The target was general transcription and DNA repair factor IIH subunit TFB5 from Solanum, a small component of the TFIIH complex. The site on it was mostly helical, with a hydrophobic patch of methionines and a phenylalanine beside a more polar stretch of serines and aspartates.

Here is the target sequence: MVNAVKGLYLSCDIPMTQFIINMNASLPQSQKFIIHVLDNTHLFVRSDMAGMIRSAISDFRDANTYEKPA

The binder was a nanobody of 122 residues, which started as: QWQLVESGGGLVQAGGSLRLSCTASGFAISRFLLGWYRQTAGNEREWVAAITIRGRTDYADSVKGRFTISRDNAKNTVYLQMNSLKPEDTAVYYCAALGRPSPYSSPWGLYWGQGTPVTVSS

Structure prediction before any mutation:
Amino acid sequence: MVNAVKGLYLSCDIPMTQFIINMNASLPQSQKFIIHVLDNTHLFVRSDMAGMIRSAISDFRDANTYEKPA
Amino acid sequence: QWQLVESGGGLVQAGGSLRLSCTASGFAISRFLLGWYRQTAGNEREWVAAITIRGRTDYADSVKGRFTISRDNAKNTVYLQMNSLKPEDTAVYYCAALGRPSPYSSPWGLYWGQGTPVTVSS
């Protein structure tokens, strides 16, 4: 029997994909959320993590603007 | 020891309101993304809302316009204001924190509370 895991495909540019891969690699095994790394711009992630991943992407984009608050 | 503790759950009539709180101890939430999840018996947990380190909010479609997430870093607390409650909002609500104490040198951590039950009666 195949264990069904609900997932969501993410398509991101290369730096964002690497950010998400690095975040996942830091987490303990029981908390990892990437099911498959498809290539350097495509991931399959646990669907229940989608909202938190979007929030992390938003913070990453804010941190990478060339106008940072002091 | 690092903990998240939820409070504010209970029984409420449909159309009513509740405010959930989640207070962290052992770490400062200022460096963490915060979120709320909910889970009913026999189902996967469902993401409800998130608030970024910089204060941007996002919501699941099913709660948008009814629920508001907020954070108070000085009180080390995240809130979920739940208005216009429906019986389908009945669940155990969990807060979650995702972040790094030091953004350049610490690993990411994901912390969960133990949950606070919410029952919305018709």
């Amino acid at each position: 029997m195949v264990n069904a895991v609900k997932g969501l495909y993410l398509s991101c540019d290369i730096p964002m994909t690497q950010f998400i891969i690095n975040m996942n690699a830091s987490l303990p095994q029981s908390q990892k959320f990437i099911i498959h790394v498809l290539d350097n711009t495509h991931l399959f992630v646990r669907s229940d993590m989608a909202g938190m991943i979007r929030s992390a992407i938003s913070d990453f984009r804010d941190a990478n603007t060339y106008e940072k608050p002091a | 020891q690092w903990q998240l503790v939820e409070s504010g759950g209970g029984l409420v009539q449909a159309g009513g309101s509740l405010r959930l709180s989640c207070t962290a101890s052992g770490f400062a939430i200022s460096r963490f993304l915060l979120g709320w999840y909910r889970q009913t018996a026999g189902n996967e947990r469902e993401w409800v809302a998130a608030i970024t380190i910089r204060g941007r909010t996002d919501y699941a479609d099913s709660v948008k316009g009814r629920f508001t997430i907020s954070r108070d870093n000085a009180k080390n607390t995240v809130y979920l204001q739940m208005n216009s409650l429906k019986p389908e909002d009945t669940a155990v609500y969990y807060c979650a924190a995702l972040g790094r104490p030091s953004p350049y040198s610490s690993p990411w951590g994901l912390y969960w509370g133990q949950g606070t039950p919410v029952t919305v009666s018709s």

All the structures and binding effects you will meet here were computed, and it would take experiments to confirm them. Residues are numbered sequentially along each chain, without an antibody numbering scheme.

In the starting model, binder L33 in CDR1 rested on the target helix bearing S55, A56 and D59, while CDR2 gathered around target D59 and D62. The binder's framework contributed Y37, against target D48 and M52, and W47, against target G51. CDR3 covered target F19, M23, S26, Q31 and M52. Each variant was made from the best design so far, which we will call the parent, and compared with it.

## Variant 1: I53→R + G109→I

We begin with I53→R + G109→I, in CDR2 and CDR3, a pair that was superior to the start by the score. Binder I53 had leaned on target D59 and made a backbone hydrogen bond to it; arginine formed a salt bridge instead. Binder position 109 only grazed target L27, before and after. Meanwhile, binder D58 lost its salt bridge to target R54, and binder W108 its packing on target S26. The new charge pairing may have helped, but the replacements came together, so neither could take the credit. Both were carried forward.

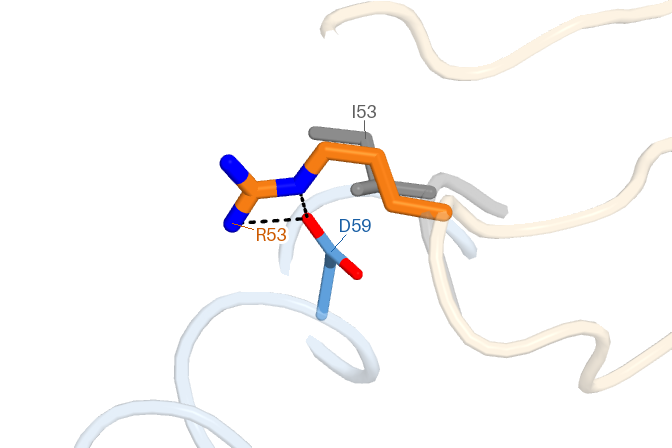
I53→R beside target D59, with the old side chain in gray, the new one in orange and the target in blue. Here and below, any dashes link polar atoms that lie close in one sampled model; the description keeps to bonds found in a majority of the models.

## Variant 2: L33→V

Shortening a CDR1 side chain with L33→V was expected to help, and this variant became the parent. Leucine had touched target A56 and D59, whereas valine sat against M52, S55 and A56. Binder R53 also gained packing on target D59, and binder D58 recovered its salt bridge. The smaller hydrophobic group probably fitted this part of the helix more closely, leaving the aspartate to CDR2.

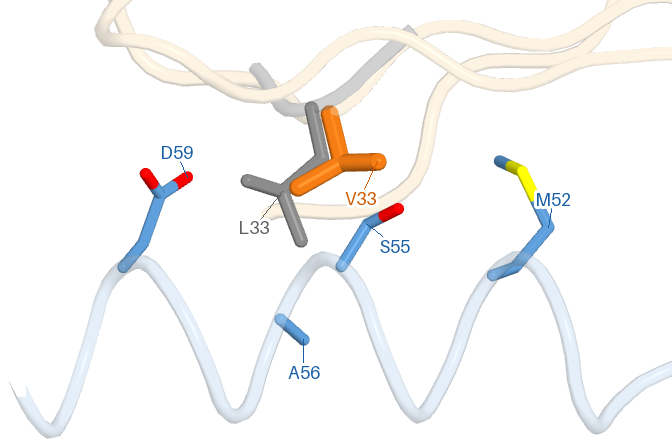
L33→V among target M52, S55, A56 and D59.

## Variant 3: T52→S

In CDR2, T52→S came out superior by the score and was kept. Threonine had simply rested against target S55 and D59. Serine stayed against S55, adding a backbone hydrogen bond to it and a hydrogen bond to D59. Binder R54 gained a backbone hydrogen bond to that same aspartate, although binder R53 lost its salt bridge and binder R56 its hydrogen bond to target S58. Removing a methyl group plausibly let the hydroxyl reach a better position.

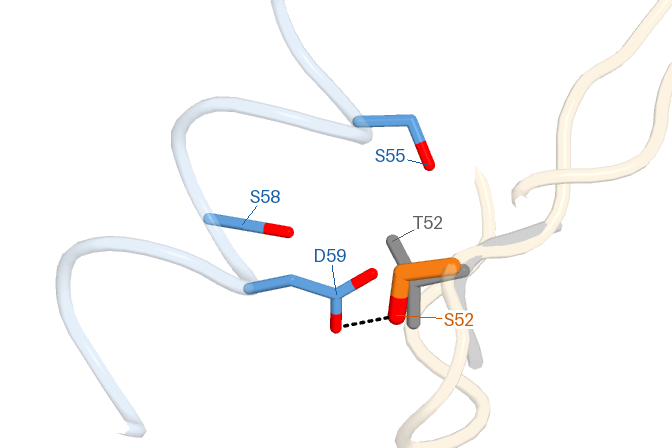
T52→S with target S55, S58 and D59.

## Variant 4: L34→R

The CDR1 replacement L34→R was expected to hurt, so the parent stayed. Both side chains made only marginal contact with target M52, and binder W47 even gained packing there, so the contacts did not explain the result. This position usually points into a nanobody's core, where a charge may have been hard to accommodate.

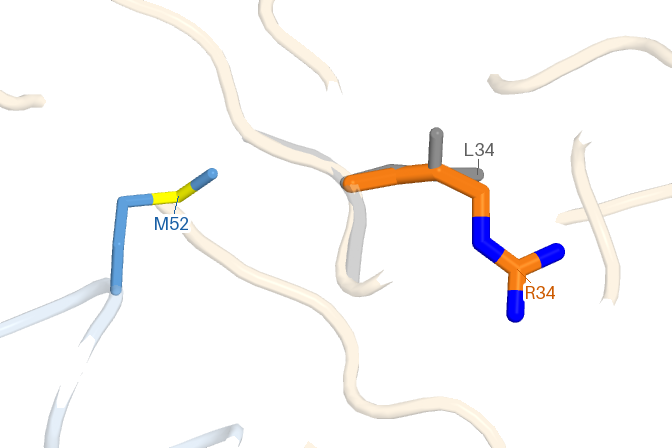
L34→R near target M52.

## Variant 5: R53→I

Restoring the starting residue with R53→I left the score about level, and arginine was retained. Either residue lay against target D59 and made a backbone hydrogen bond to it, which needs no particular side chain. The charge therefore seemed dispensable in this parent, where its salt bridge was already gone. Whether it had mattered in the first variant remained open.

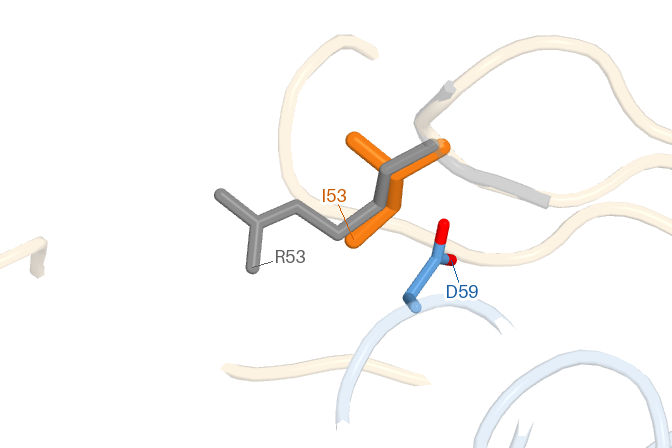
R53→I beside target D59.

## Variant 6: I51→H

With I51→H in CDR2, the expected effect was neutral, and the replacement was not adopted. Histidine, like isoleucine, hardly reached target S55. Binder W47 picked up packing on target M52, and binder R54 on target D59, without evident benefit. Notice that extra contacts did not necessarily make a better design.

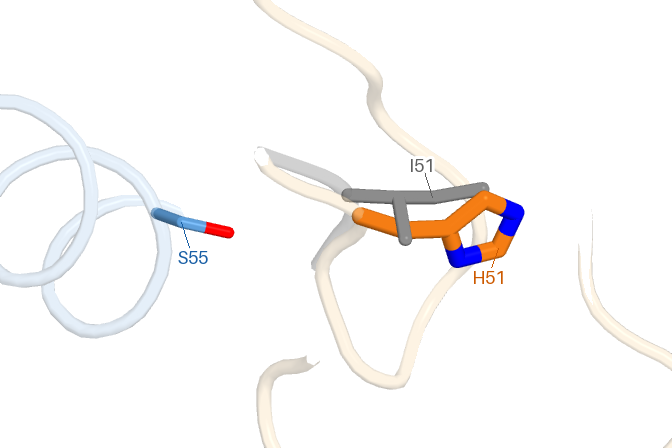
I51→H near target S55.

## Variant 7: V33→I + S52→I

Placing isoleucine in both CDR1 and CDR2, V33→I + S52→I, gave a variant far inferior by the score, and it was dropped. Binder I33 lost target M52 and reached D59 instead. Binder I52 spread over target S55, S58, D59 and D62, but without serine's hydrogen bonds. Binder R54 also lost its backbone bond to target D59, and a regained salt bridge from binder R53 did not compensate. Covering an acidic surface with hydrocarbon was a likely cost, though either replacement could have contributed.

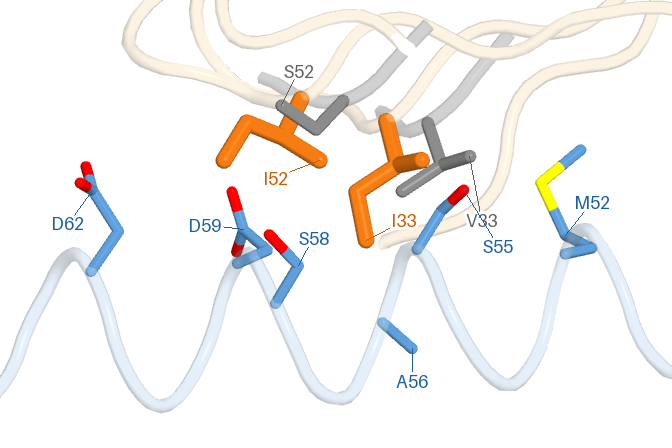
V33→I + S52→I along target M52, S55, A56, S58, D59 and D62.

## Variant 8: W108→D

Over in CDR3, W108→D was inferior by the score and was set aside. Tryptophan had covered target F19, M23 and S26, with a backbone hydrogen bond to S26. Aspartate kept only the contact with M23. A short, charged side chain presumably made a poor partner for this largely nonpolar patch.

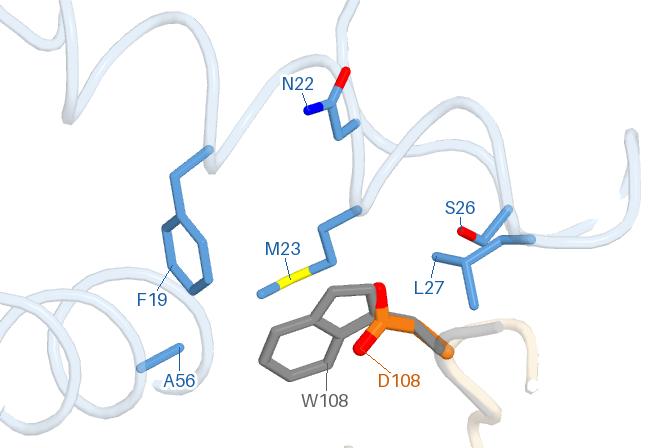
W108→D with target F19, N22, M23, S26, L27 and A56.

## Variant 9: R54→K

Exchanging one positive CDR2 residue for another, R54→K, was expected neither to help nor to hurt. Lysine preserved the backbone hydrogen bond to target D59 and the packing on target D62, but lacked arginine's salt bridge to D62. That bridge seemed to matter little, perhaps because binder R56 also paired with the same aspartate. The parent kept its arginine.

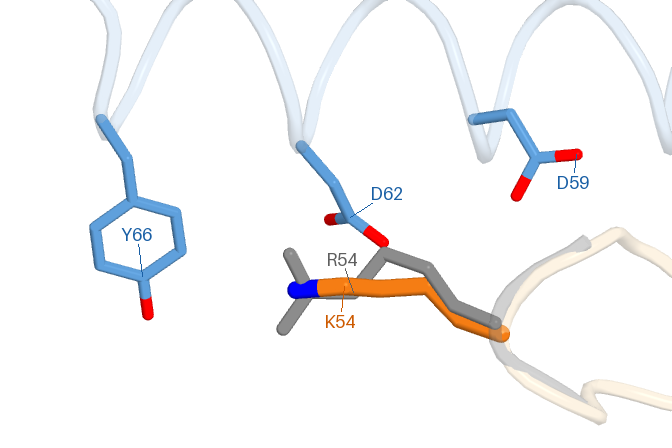
Binder R54→K with target D59, D62 and Y66.

## Variant 10: S52→D + L110→F

The combination S52→D + L110→F, in CDR2 and CDR3, was expected to hurt greatly and went no further. Where serine had hydrogen-bonded to target S55 and D59, aspartate put a negative charge next to that of D59. Binder R54 lost its backbone bond there, while binder R53 regained a salt bridge. Phenylalanine kept leucine's contacts with target Q31 and M49 and added M52. Charge repulsion was the more natural explanation, but neither replacement was tested alone.

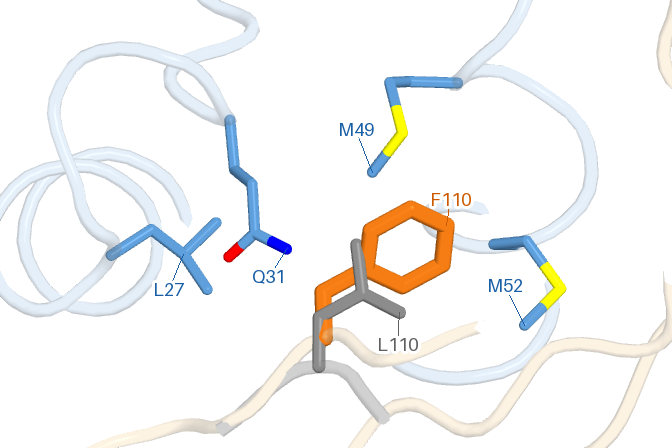
L110→F among target L27, Q31, M49 and M52.

## Variant 11: L98→R + L110→S

Changing two CDR3 leucines, L98→R + L110→S, proved far inferior by the score, and both leucines stayed. In the parent, binder L98 lay against target M52, and binder L110 against target Q31 and M49. The variant could not be placed reliably on the target, so there were no new contacts to interpret. Losing hydrophobic cover over the methionines was a plausible cause, with each replacement's share unknown.

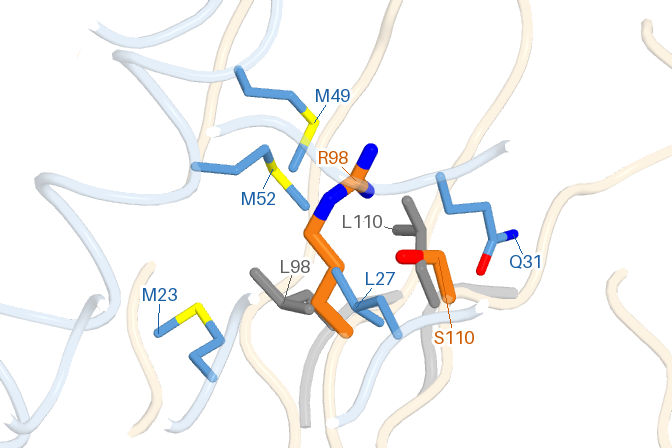
L98→R + L110→S laid onto the parent's pose, with target M23, L27, Q31, M49 and M52.

## Variant 12: V33→W

Back in CDR1, V33→W was expected to hurt severely and was rejected. Valine had nestled against target M52, S55 and A56; with tryptophan, the model gave no trustworthy arrangement of the complex. Both residues are hydrophobic, so size was the probable difficulty, with too little room against the helix for an indole ring.

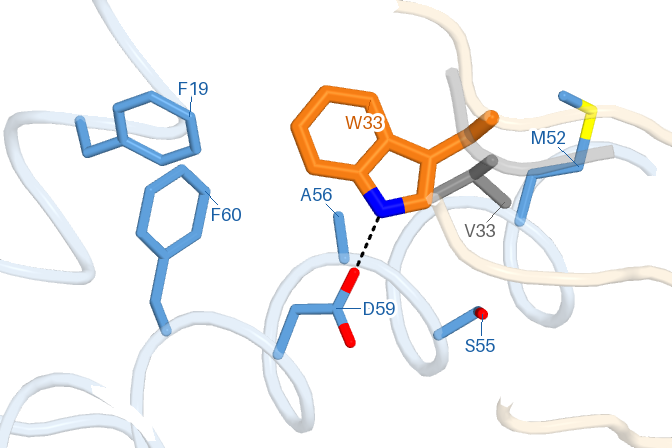
V33→W with target F19, M52, S55, A56, D59 and F60.

## Variant 13: L34→V

One position along, L34→V was comparable to the parent by the score, and leucine remained. Either residue just brushed target M52. Taken with the arginine variant, this suggested a position that preferred a hydrophobic side chain, more likely for the nanobody's own fold than for the interface.

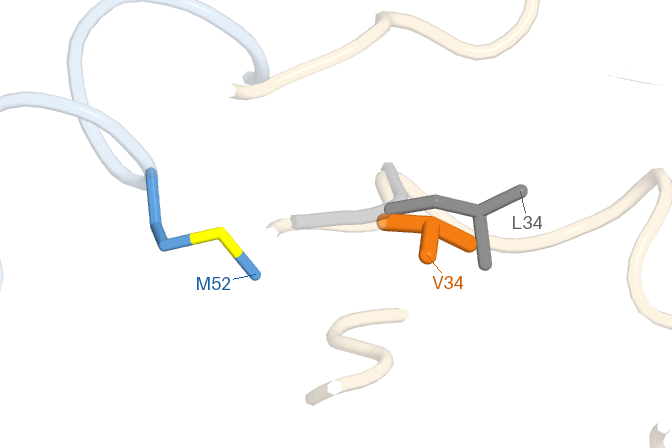
L34→V near target M52.

## Variant 14: A96→W

At the base of CDR3, A96→W was far inferior by the score and was discarded. Alanine had scarcely met target M52, and tryptophan packed against it. But binder V33 lost target M52 and A56 and moved onto D59, while binder S52 lost its backbone hydrogen bond to target S55. Despite new CDR2 contacts with target D59, the large ring appeared to have pushed its neighbours out of a better fit.

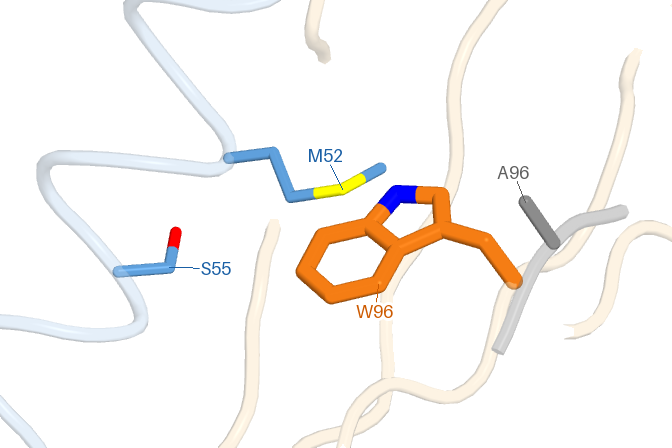
A96→W beside target M52 and S55.

## Variant 15: V33→K

Introducing a charge into CDR1 with V33→K was expected to hurt a great deal, so valine stayed. Lysine still touched target S55 and A56, but gave up M52 and formed a salt bridge with D59. At the same time, binder S52 and R54 both lost their hydrogen bonds to that aspartate. The salt bridge apparently could not repay the loss of close packing and the disturbance to CDR2.

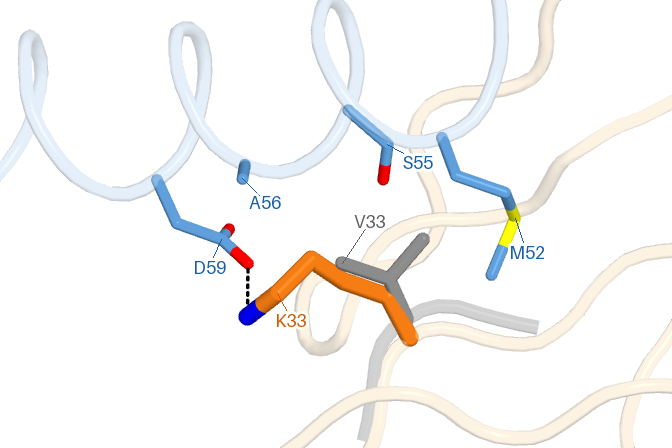
V33→K among target M52, S55, A56 and D59.

## Variant 16: W108→L

The score was essentially unmoved by W108→L in CDR3, and the parent kept tryptophan. Leucine lost target F19 and the backbone hydrogen bond to target S26, but lay against M23, S26 and L27. Binder L110 also stopped packing on target Q31. Set beside the aspartate result, this suggested that nonpolar character mattered more here than the aromatic ring itself.

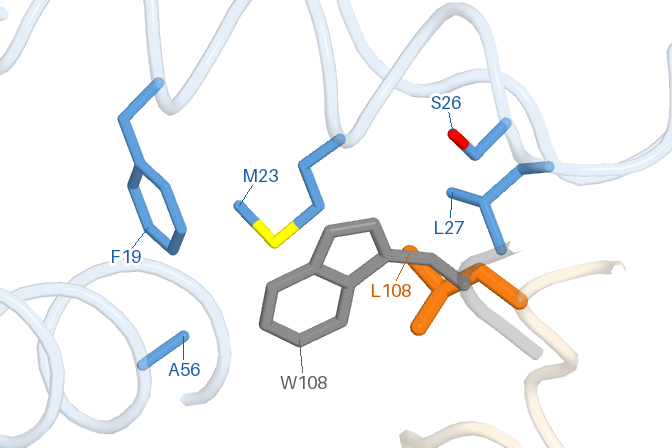
W108→L with target F19, M23, S26, L27 and A56.

## Variant 17: G35→I + L98→Y

Enlarging residues in CDR1 and CDR3, G35→I + L98→Y, made the design far inferior by the score, and neither replacement was kept. Binder G35 had been just within reach of target M52, and binder L98 had rested on it. No dependable binding position emerged for the variant. Crowding around the methionine was a reasonable guess, although it could not be assigned to either replacement.

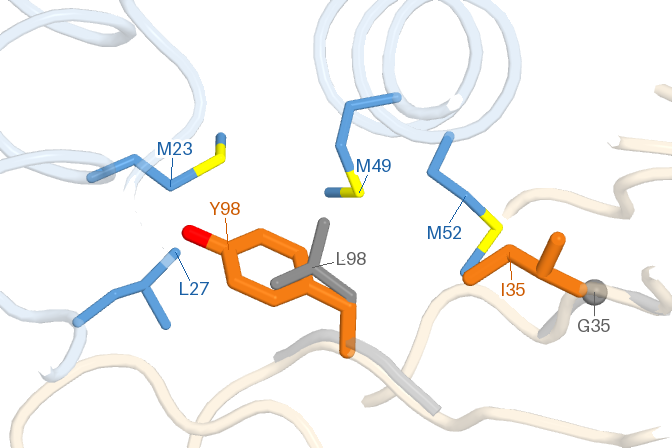
G35→I + L98→Y laid onto the parent's pose, with target M23, L27, M49 and M52.

## What the predictions favored

The best design overall was variant 3, carrying L33→V + T52→S + I53→R + G109→I. It was far superior to the start by the score, and its interface was predicted with confidence.

Its sequence was: QWQLVESGGGLVQAGGSLRLSCTASGFAISRFVLGWYRQTAGNEREWVAAISRRGRTDYADSVKGRFTISRDNAKNTVYLQMNSLKPEDTAVYYCAALGRPSPYSSPWILYWGQGTPVTVSS

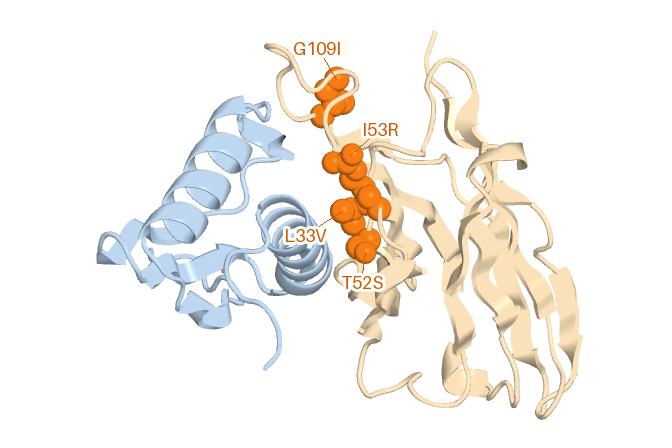
The whole final complex, with the target in pale blue, the binder in pale orange and the side chains that differ from the start as orange spheres.

So what did this target want from a binder? Against target M52, S55 and A56, the predictions favored a compact hydrophobic residue at binder position 33. Valine was preferable to leucine, and far preferable to tryptophan or lysine. Beside target S55 and D59, they favored a small hydrogen-bonding residue at binder position 52, where serine surpassed threonine. Isoleucine and aspartate there appeared only in paired replacements, both of which fared badly.

Around that centre, binder R53, R54 and R56 met target D59 and D62, with isoleucine tolerated at 53 and lysine at 54. Binder position 108 called for a sizeable nonpolar side chain near target M23, either tryptophan or leucine. Binder L98 and L110 covered target M52 and M49, and the paired results suggested keeping them. Binder Y37, W47, R56 and D58 all made contacts, but were never varied.

The predictions argued against bulk near target M52, as at binder positions 33 and 96, and against the charges tried at binder positions 33, 34 and 108. Above all, they favored preserving the close fit of binder V33 and S52, even when disturbing it would have brought a new contact or salt bridge.